Design review of a nanobody against RecX

The target was the regulatory protein RecX from Pseudomonadota.

Target sequence: MSQAPSLRARALRYLARREHTRAELENKLSGQTEDESELAAVLDDLARSGFLSDQRALENMINAHRGKRGAARIVHNLRNKGVGEELITAALPGLKAGETDAARNVWQRKFGALPHNASERARQMRFLQNRGFDFETIRIVLRDAEAKR

Starting nanobody, numbered sequentially like the target: QVQLQESGGGLVQAGGSLRLSCAASGGDTNFFSMAWFRQAPGKAREFAAGILVEEGVTDYEDSVKGRFTISRDNAKNTMYLQMNSLKPEDTAVYYCAATSDPDKHVLRYESNYDYWGKGTQVTVSS

Predicted structure:
Amino acid sequence: MSQAPSLRARALRYLARREHTRAELENKLSGQTEDESELAAVLDDLARSGFLSDQRALENMINAHRGKRGAARIVHNLRNKGVGEELITAALPGLKAGETDAARNVWQRKFGALPHNASERARQMRFLQNRGFDFETIRIVLRDAEAKR
Amino acid sequence: QVQLQESGGGLVQAGGSLRLSCAASGGDTNFFSMAWFRQAPGKAREFAAGILVEEGVTDYEDSVKGRFTISRDNAKNTMYLQMNSLKPEDTAVYYCAATSDPDKHVLRYESNYDYWGKGTQVTVSS
């Protein structure tokens, strides 16, 4: 085995591949050090130097899911990654602004046809809810598709 | 006006080696990140290899890992891509890319790079 890279070098390898939240890096690196003060100092330095930013990690997660997932799913993922509620709250208007178009596109790709009965309608609505779209958004998508008929 | 110039491309038989060079000139060439991207005929341009210039941290696309090595010569302000065990699938135009923005440290993101070379053709025959 080659010599073990420093804690800072290991953190930079993660960050070079994609943005991470501080909590993500804490989870990935905590099992690799017995000195939690050293890990915190490394992460503080990476934040100060611009490599580590919860805001950019949030923006990347939003962009990766835009058009594919509803706001509730994206918020759930952001919380799981340790993004603070202040940043999530600031992002909500942008998440909601594109939600109906995203739901319409997802509905069109998965189903593309109006439900023939109440059971199918419930199935279509559950699918969209599982993707994180709220009830009002789902209702608008199905109503708009019915009017287009 | 920062300019990047690739060289070292050409025709090589499968199993062979090439070394690409990317020389930077004009303006502030104190880059934060540099990378090689490649575009095969009829395909989108894709990440091949990248380096955080000062830290020396590298990343590679899975299909080239173990065969390609990215490096930099600080004295010559030149980045290299050593390509060994070349395969016909490696045939592409190879582009050098760079950014001076420390916030754009993710090597795989094509949109992070502000400066691009014009590309050099690599052709691997069977």

Nothing was tested at the bench, so all structures and all effects on binding described here are computed predictions.

The first mutant, R108E in the nanobody's CDR3, was predicted to bind more weakly than the starting design. Arg108 had lain close to the target's Arg17, an apparently repulsive pairing of like charges that a glutamate might have turned into a salt bridge. Instead, the mutant could not be placed on the target with confidence. The contacts did not explain why, and the starting design remained the template, the best design so far on which each new change was made.

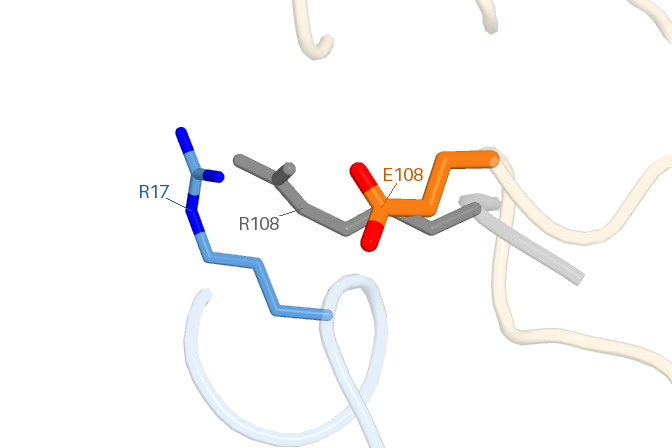
R108E beside the target's Arg17, with the old side chain in gray, the new one in orange and the target's residues in blue. The close-ups each come from a single predicted structure, whose polar contacts are dashed; the text counts only contacts that most of the models share.

L107Y, one position earlier in CDR3, was disfavored by the calculation. Leu107 had rested against the target's Ala16 and formed a backbone-to-backbone hydrogen bond with it. With tyrosine, no reliable binding arrangement emerged. A main-chain hydrogen bond does not call for any particular side chain, so the old contacts offered no clear reason for the setback. The leucine stayed.

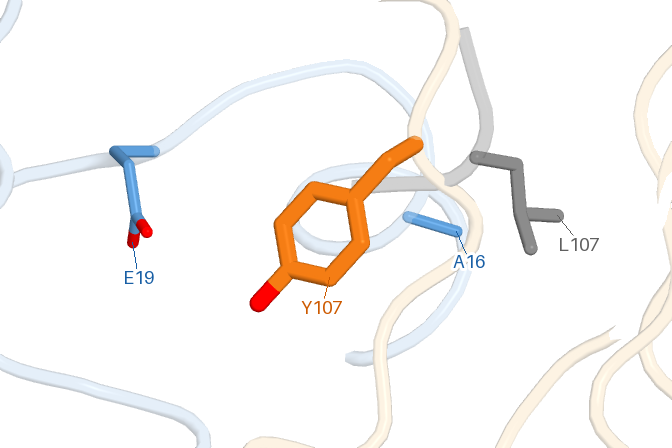
L107Y laid onto the earlier design's pose, with the target's Ala16 and Glu19.

With L107W, the modelled interaction was about as strong as the template's. Trp107 kept both the backbone hydrogen bond and the packing against the target's Ala16. In CDR2, Leu52 gained contact with the target's Leu12, Val57 reached target Ala9, and the backbone of Thr58 hydrogen-bonded to target Arg13. The nanobody's Arg108 also no longer lay near target Arg17. These shifts brought no net gain and the change was not kept, but the tolerance of tryptophan suggested that bulk alone had not been the trouble with tyrosine.

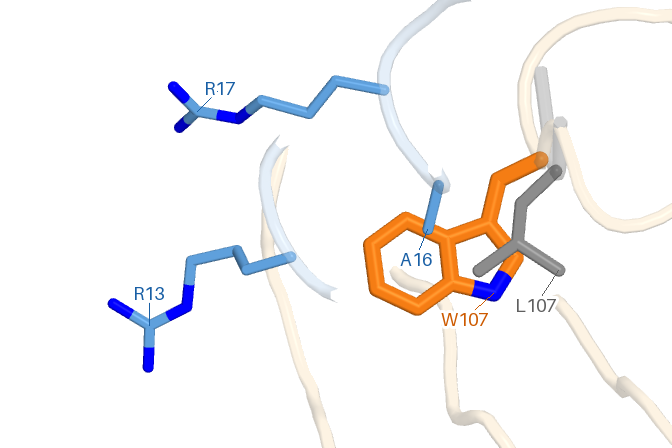
L107W with the target's Arg13, Ala16 and Arg17.

The CDR3 change H105Y was computed to be unfavorable. His105 had nestled against the target's Leu15 and Phe51 while hydrogen-bonding to target Glu19 and to the backbone of that same Phe51. The tyrosine mutant had no dependable placement on the target. Histidine offers a compact ring with nitrogens that can donate or accept hydrogen bonds, and the longer tyrosine probably could not match that mix of packing and polar geometry. The template was unchanged.

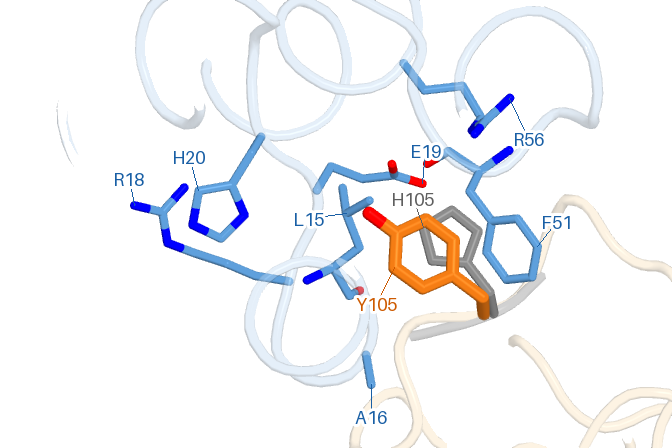
H105Y laid onto the earlier design's pose, among target residues including Leu15, Glu19, Phe51 and Arg56.

S33A, in CDR1, was favored by the calculation. Neither the serine nor the alanine made lasting contact with the target, so the interface did not account for the gain. Removing a hydroxyl may have altered the local packing or shape of the nanobody, though that was only an inference. The mutant became the template, and Ala33 was carried forward.

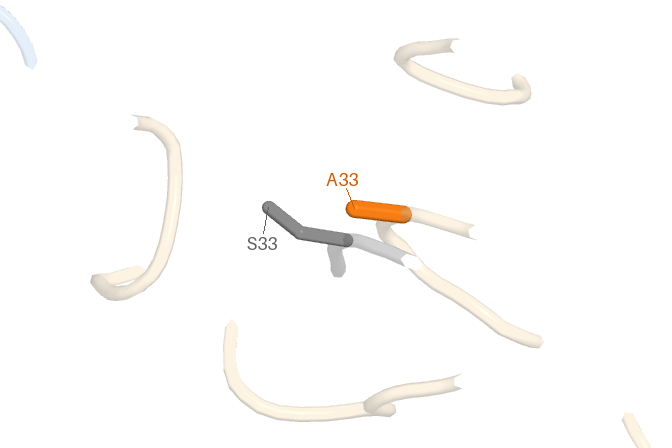
S33A, with no target residue close enough to be drawn.

D59S, in CDR2, left predicted binding essentially unchanged. Asp59 had only grazed the target's Ala16 and Arg17, and Ser59 brushed just the latter. Meanwhile the backbone of the nanobody's Tyr60 picked up a hydrogen bond to target Arg17. Either the acid had contributed little at this distance or the new bond made up for its loss. The template kept Asp59.

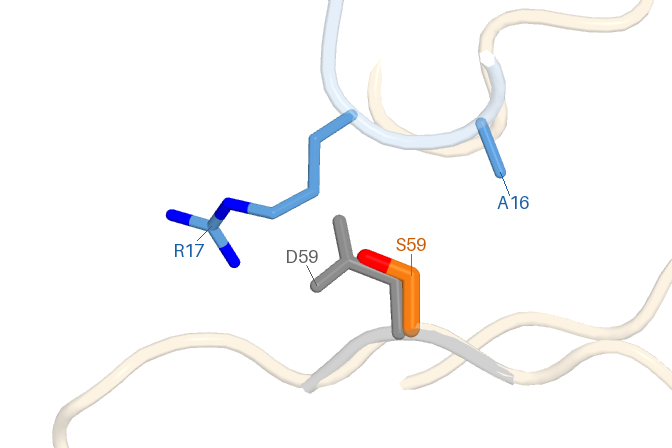
D59S near the target's Ala16 and Arg17.

The modelled interaction became much weaker with V106D in CDR3. Val106 had lain against the target's Arg18 and Glu19, and the aspartate mutant yielded no trustworthy complex. Although those target residues are charged, their side chains begin with nonpolar carbons that can support a small hydrophobic group. Aspartate probably gave up that packing, and it may also have been repelled by target Glu19. The change was dropped.

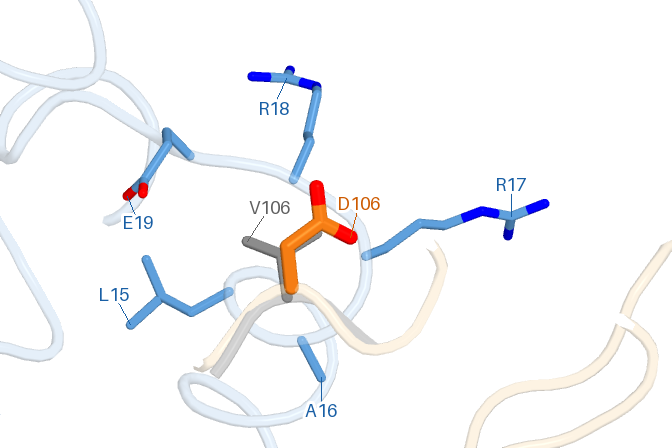
V106D laid onto the earlier design's pose, beside the target's stretch from Leu15 to Glu19.

V57T, in CDR2, was computed to be neutral. Val57 had sat against Leu12 and Arg13 on a target helix, and Thr57 kept the same partners. Threonine has nearly the shape of valine, with a hydroxyl in place of one methyl group, so this site seemed to accept some polarity when the shape was preserved. With nothing gained, the valine remained.

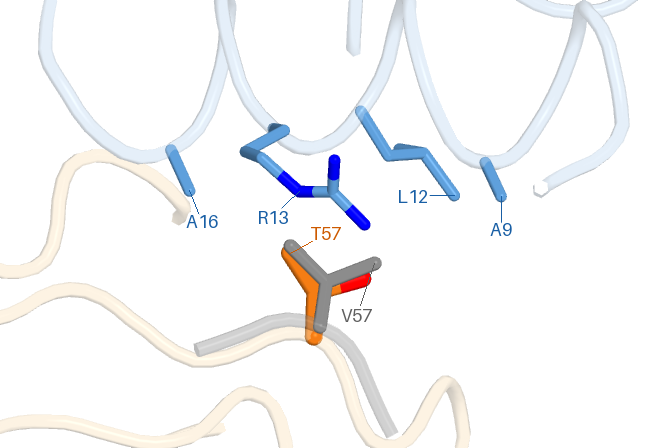
V57T with the target's Ala9, Leu12, Arg13 and Ala16.

The same substitution in CDR3, V106T, was predicted to bind far more weakly. Where Val106 had leaned on the target's Arg18 and Glu19, the threonine mutant could not be positioned with any certainty. Because threonine is uncharged and close to valine in shape, charge repulsion could not be the common explanation for the results at this position. Both replacements introduced oxygen, so a need for a nonpolar side chain was the likelier reading. The template retained Val106.

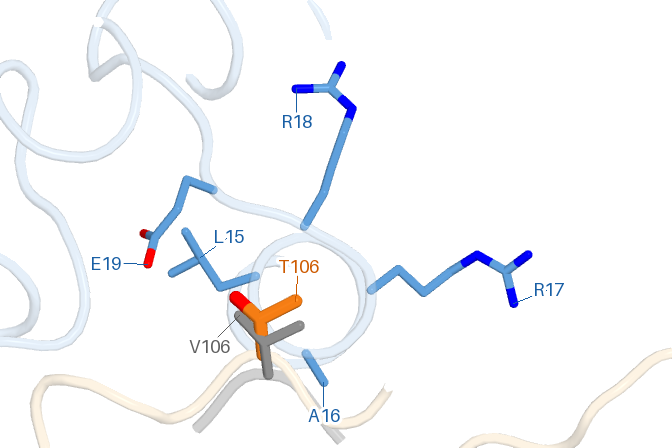
V106T with target residues Leu15 through Glu19.

V57L, back in CDR2, weakened the modelled interaction. The valine's fit against the target's Leu12 and Arg13 gave way to an uncertain binding arrangement. Leucine is hydrophobic too, but it is longer and branches farther from the backbone. Taken with the threonine result, this suggested that a short side chain branched at the beta carbon mattered more here than hydrophobicity. The change was not adopted.

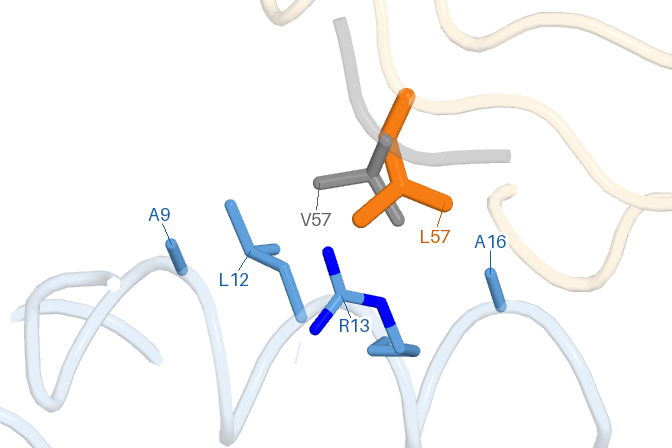
V57L beside the target's Ala9, Leu12, Arg13 and Ala16.

H105D was strongly disfavored by the calculation. The histidine's packing against target Leu15 and Phe51, and its hydrogen bonds to target Glu19 and the Phe51 backbone, had no reliable counterpart, since the mutant's placement was unresolved. Aspartate lacks a ring and would bring a negative charge toward the target's Glu19. Both features plausibly counted against it, and His105 stayed.

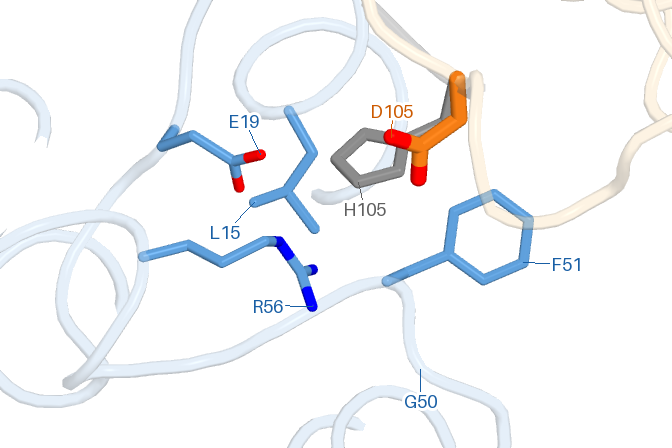
H105D laid onto the earlier design's pose, with the target's Leu15, Glu19, Gly50, Phe51 and Arg56.

The CDR3 mutant D103T was predicted to bind more tightly than the template. Asp103 had formed a salt bridge with the target's Arg56 in the starting design, but in the template carrying Ala33 it had no steady target partner, and neither did the threonine that replaced it. Direct contacts therefore did not explain the improvement. Shedding a charge or altering the loop's preferred shape might have helped. This mutant became the template, now carrying Ala33 and Thr103.

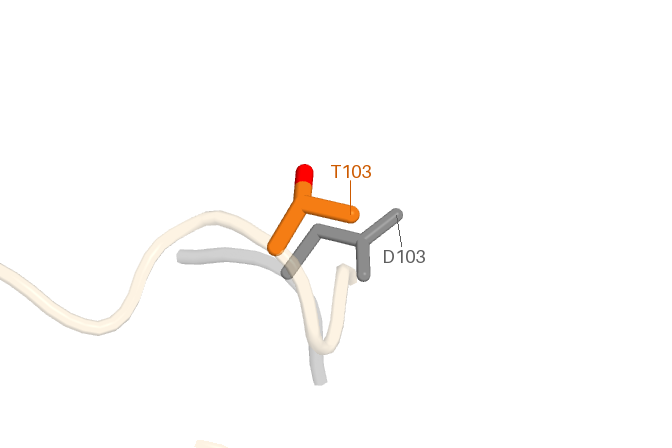
D103T, with no target residue near enough to be shown.

F32I, in CDR1, made the modelled interaction much stronger. Phe32 had pressed against the target's Phe51, whereas the smaller Ile32 only skimmed it. The new contacts appeared in CDR2, where Leu52 settled against target Leu12 and Ala16, and Glu55 reached target Ala9. One interpretation was that the bulky ring had held the nanobody slightly away, and that removing it let CDR2 sit more closely on the target helix. Ile32 joined Ala33 and Thr103 in the new template.

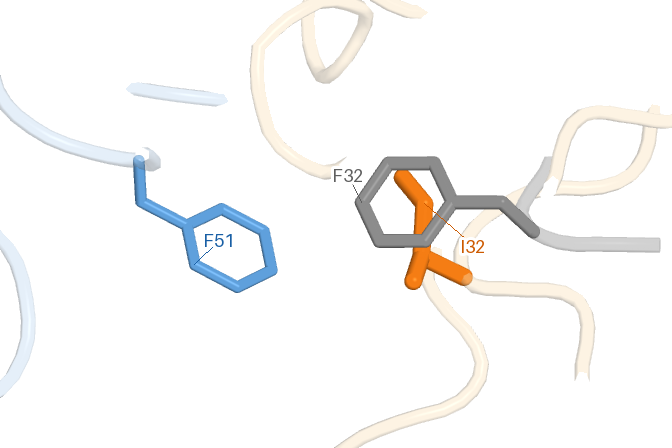
F32I next to the target's Phe51.

H105E was computed to be highly unfavorable. In this template, His105 hydrogen-bonded to the backbones of the target's Leu15 and Phe51 and to target Glu19 and Arg56, while also fitting against Leu15, Glu19 and Phe51. The glutamate mutant produced no convincing complex, despite the chance of pairing with target Arg56. A carboxylate cannot donate hydrogen bonds and would probably be repelled by target Glu19. Together with the tyrosine and aspartate results, this pointed to a site suited to histidine's particular size and bonding pattern. The histidine was kept.

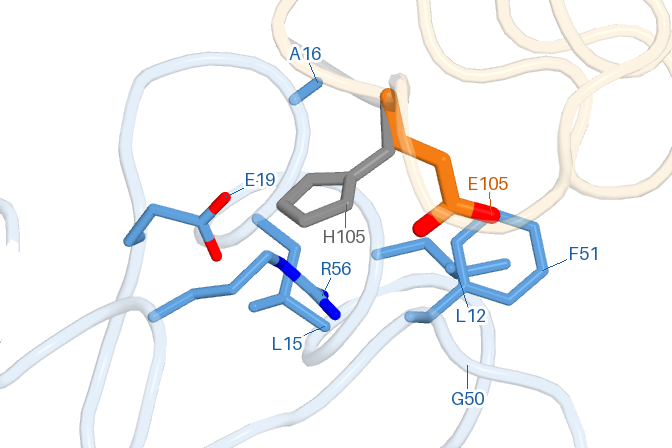
H105E laid onto the earlier design's pose, among target residues including Leu15, Glu19, Phe51 and Arg56.

E54G, in CDR2, made no appreciable difference to predicted binding. Glu54 had formed a salt bridge with the target's Arg8 and lain against both that residue and target Leu12, while glycine made no persistent contact. Salt bridges exposed to water often contribute little net energy, which may explain why this one was dispensable. The template held on to Glu54.

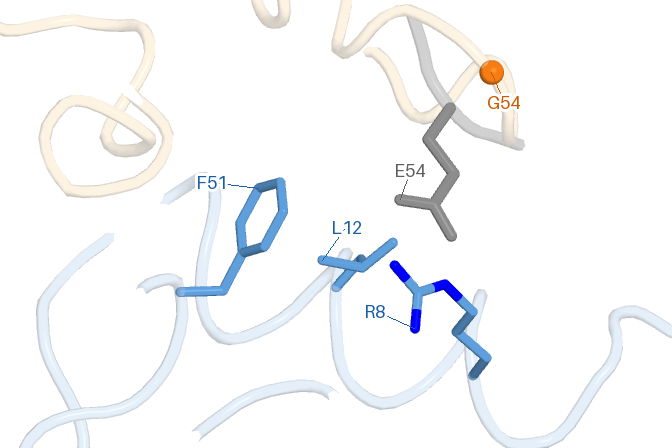
E54G with the target's Arg8, Leu12 and Phe51.

The calculation neither favored nor disfavored T103R in CDR3. In the template carrying Ile32, Thr103 had come to rest against the target's Gly50 and Arg56, and Arg103 touched the same residues. A positive charge near target Arg56 brought no evident penalty, perhaps because the flexible side chain could turn its tip toward solvent. Thr103 remained.

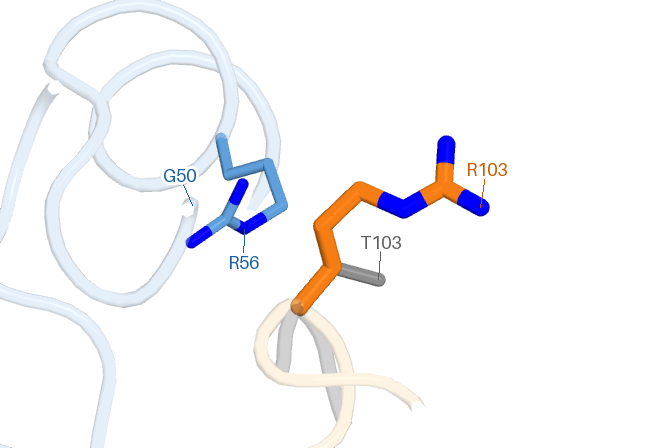
T103R with the target's Gly50 and Arg56.

The best design overall combined F32I, S33A and D103T. It had a confidently modelled interface and was predicted to bind far more tightly than the starting nanobody.

Final sequence: QVQLQESGGGLVQAGGSLRLSCAASGGDTNFIAMAWFRQAPGKAREFAAGILVEEGVTDYEDSVKGRFTISRDNAKNTMYLQMNSLKPEDTAVYYCAATSDPTKHVLRYESNYDYWGKGTQVTVSS

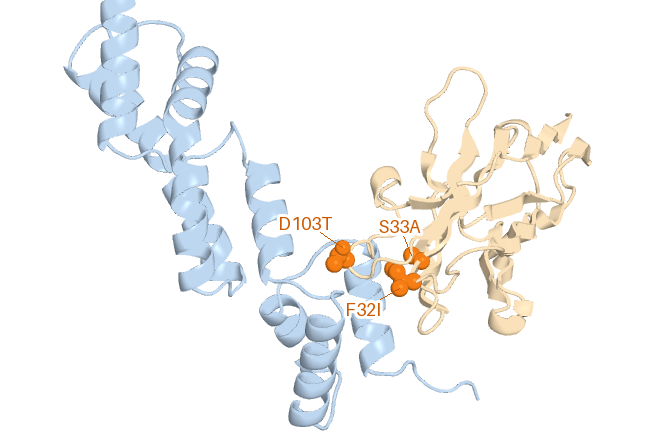
The whole final complex, with the target in pale blue, the nanobody in pale orange and the side chains that differ from the start as orange spheres.

Taken together, the predictions favored a binder anchored by CDR3 on the target's Leu15 to Glu19 stretch and its Phe51. They called for histidine at nanobody position 105, to combine ring packing with hydrogen bonds, and for a small nonpolar valine at 106, which lay against target Arg17 and Arg18 in the final design. Position 107 supplied a backbone hydrogen bond to target Ala16, with either leucine or tryptophan. The nanobody's Pro102 also met target Ser49 and Phe51, but was never varied.

Along the target helix, the predictions favored close CDR2 packing, with Leu52 against target Leu12 and Ala16 and a short, beta-branched valine or threonine at 57 against target Leu12 and Arg13. Away from these contacts, they preferred isoleucine to phenylalanine at nanobody position 32, alanine to serine at 33, and threonine to aspartate at 103, where arginine did about as well as threonine.

The changes to avoid, by the same predictions, were acids or tyrosine at nanobody position 105, polar residues at 106, tyrosine at 107, leucine at 57 and glutamate at 108. Although this face of RecX is rich in arginine, none of the added acids was favored. The computed preference was for a snug fit and well-placed hydrogen bonds over simple charge matching.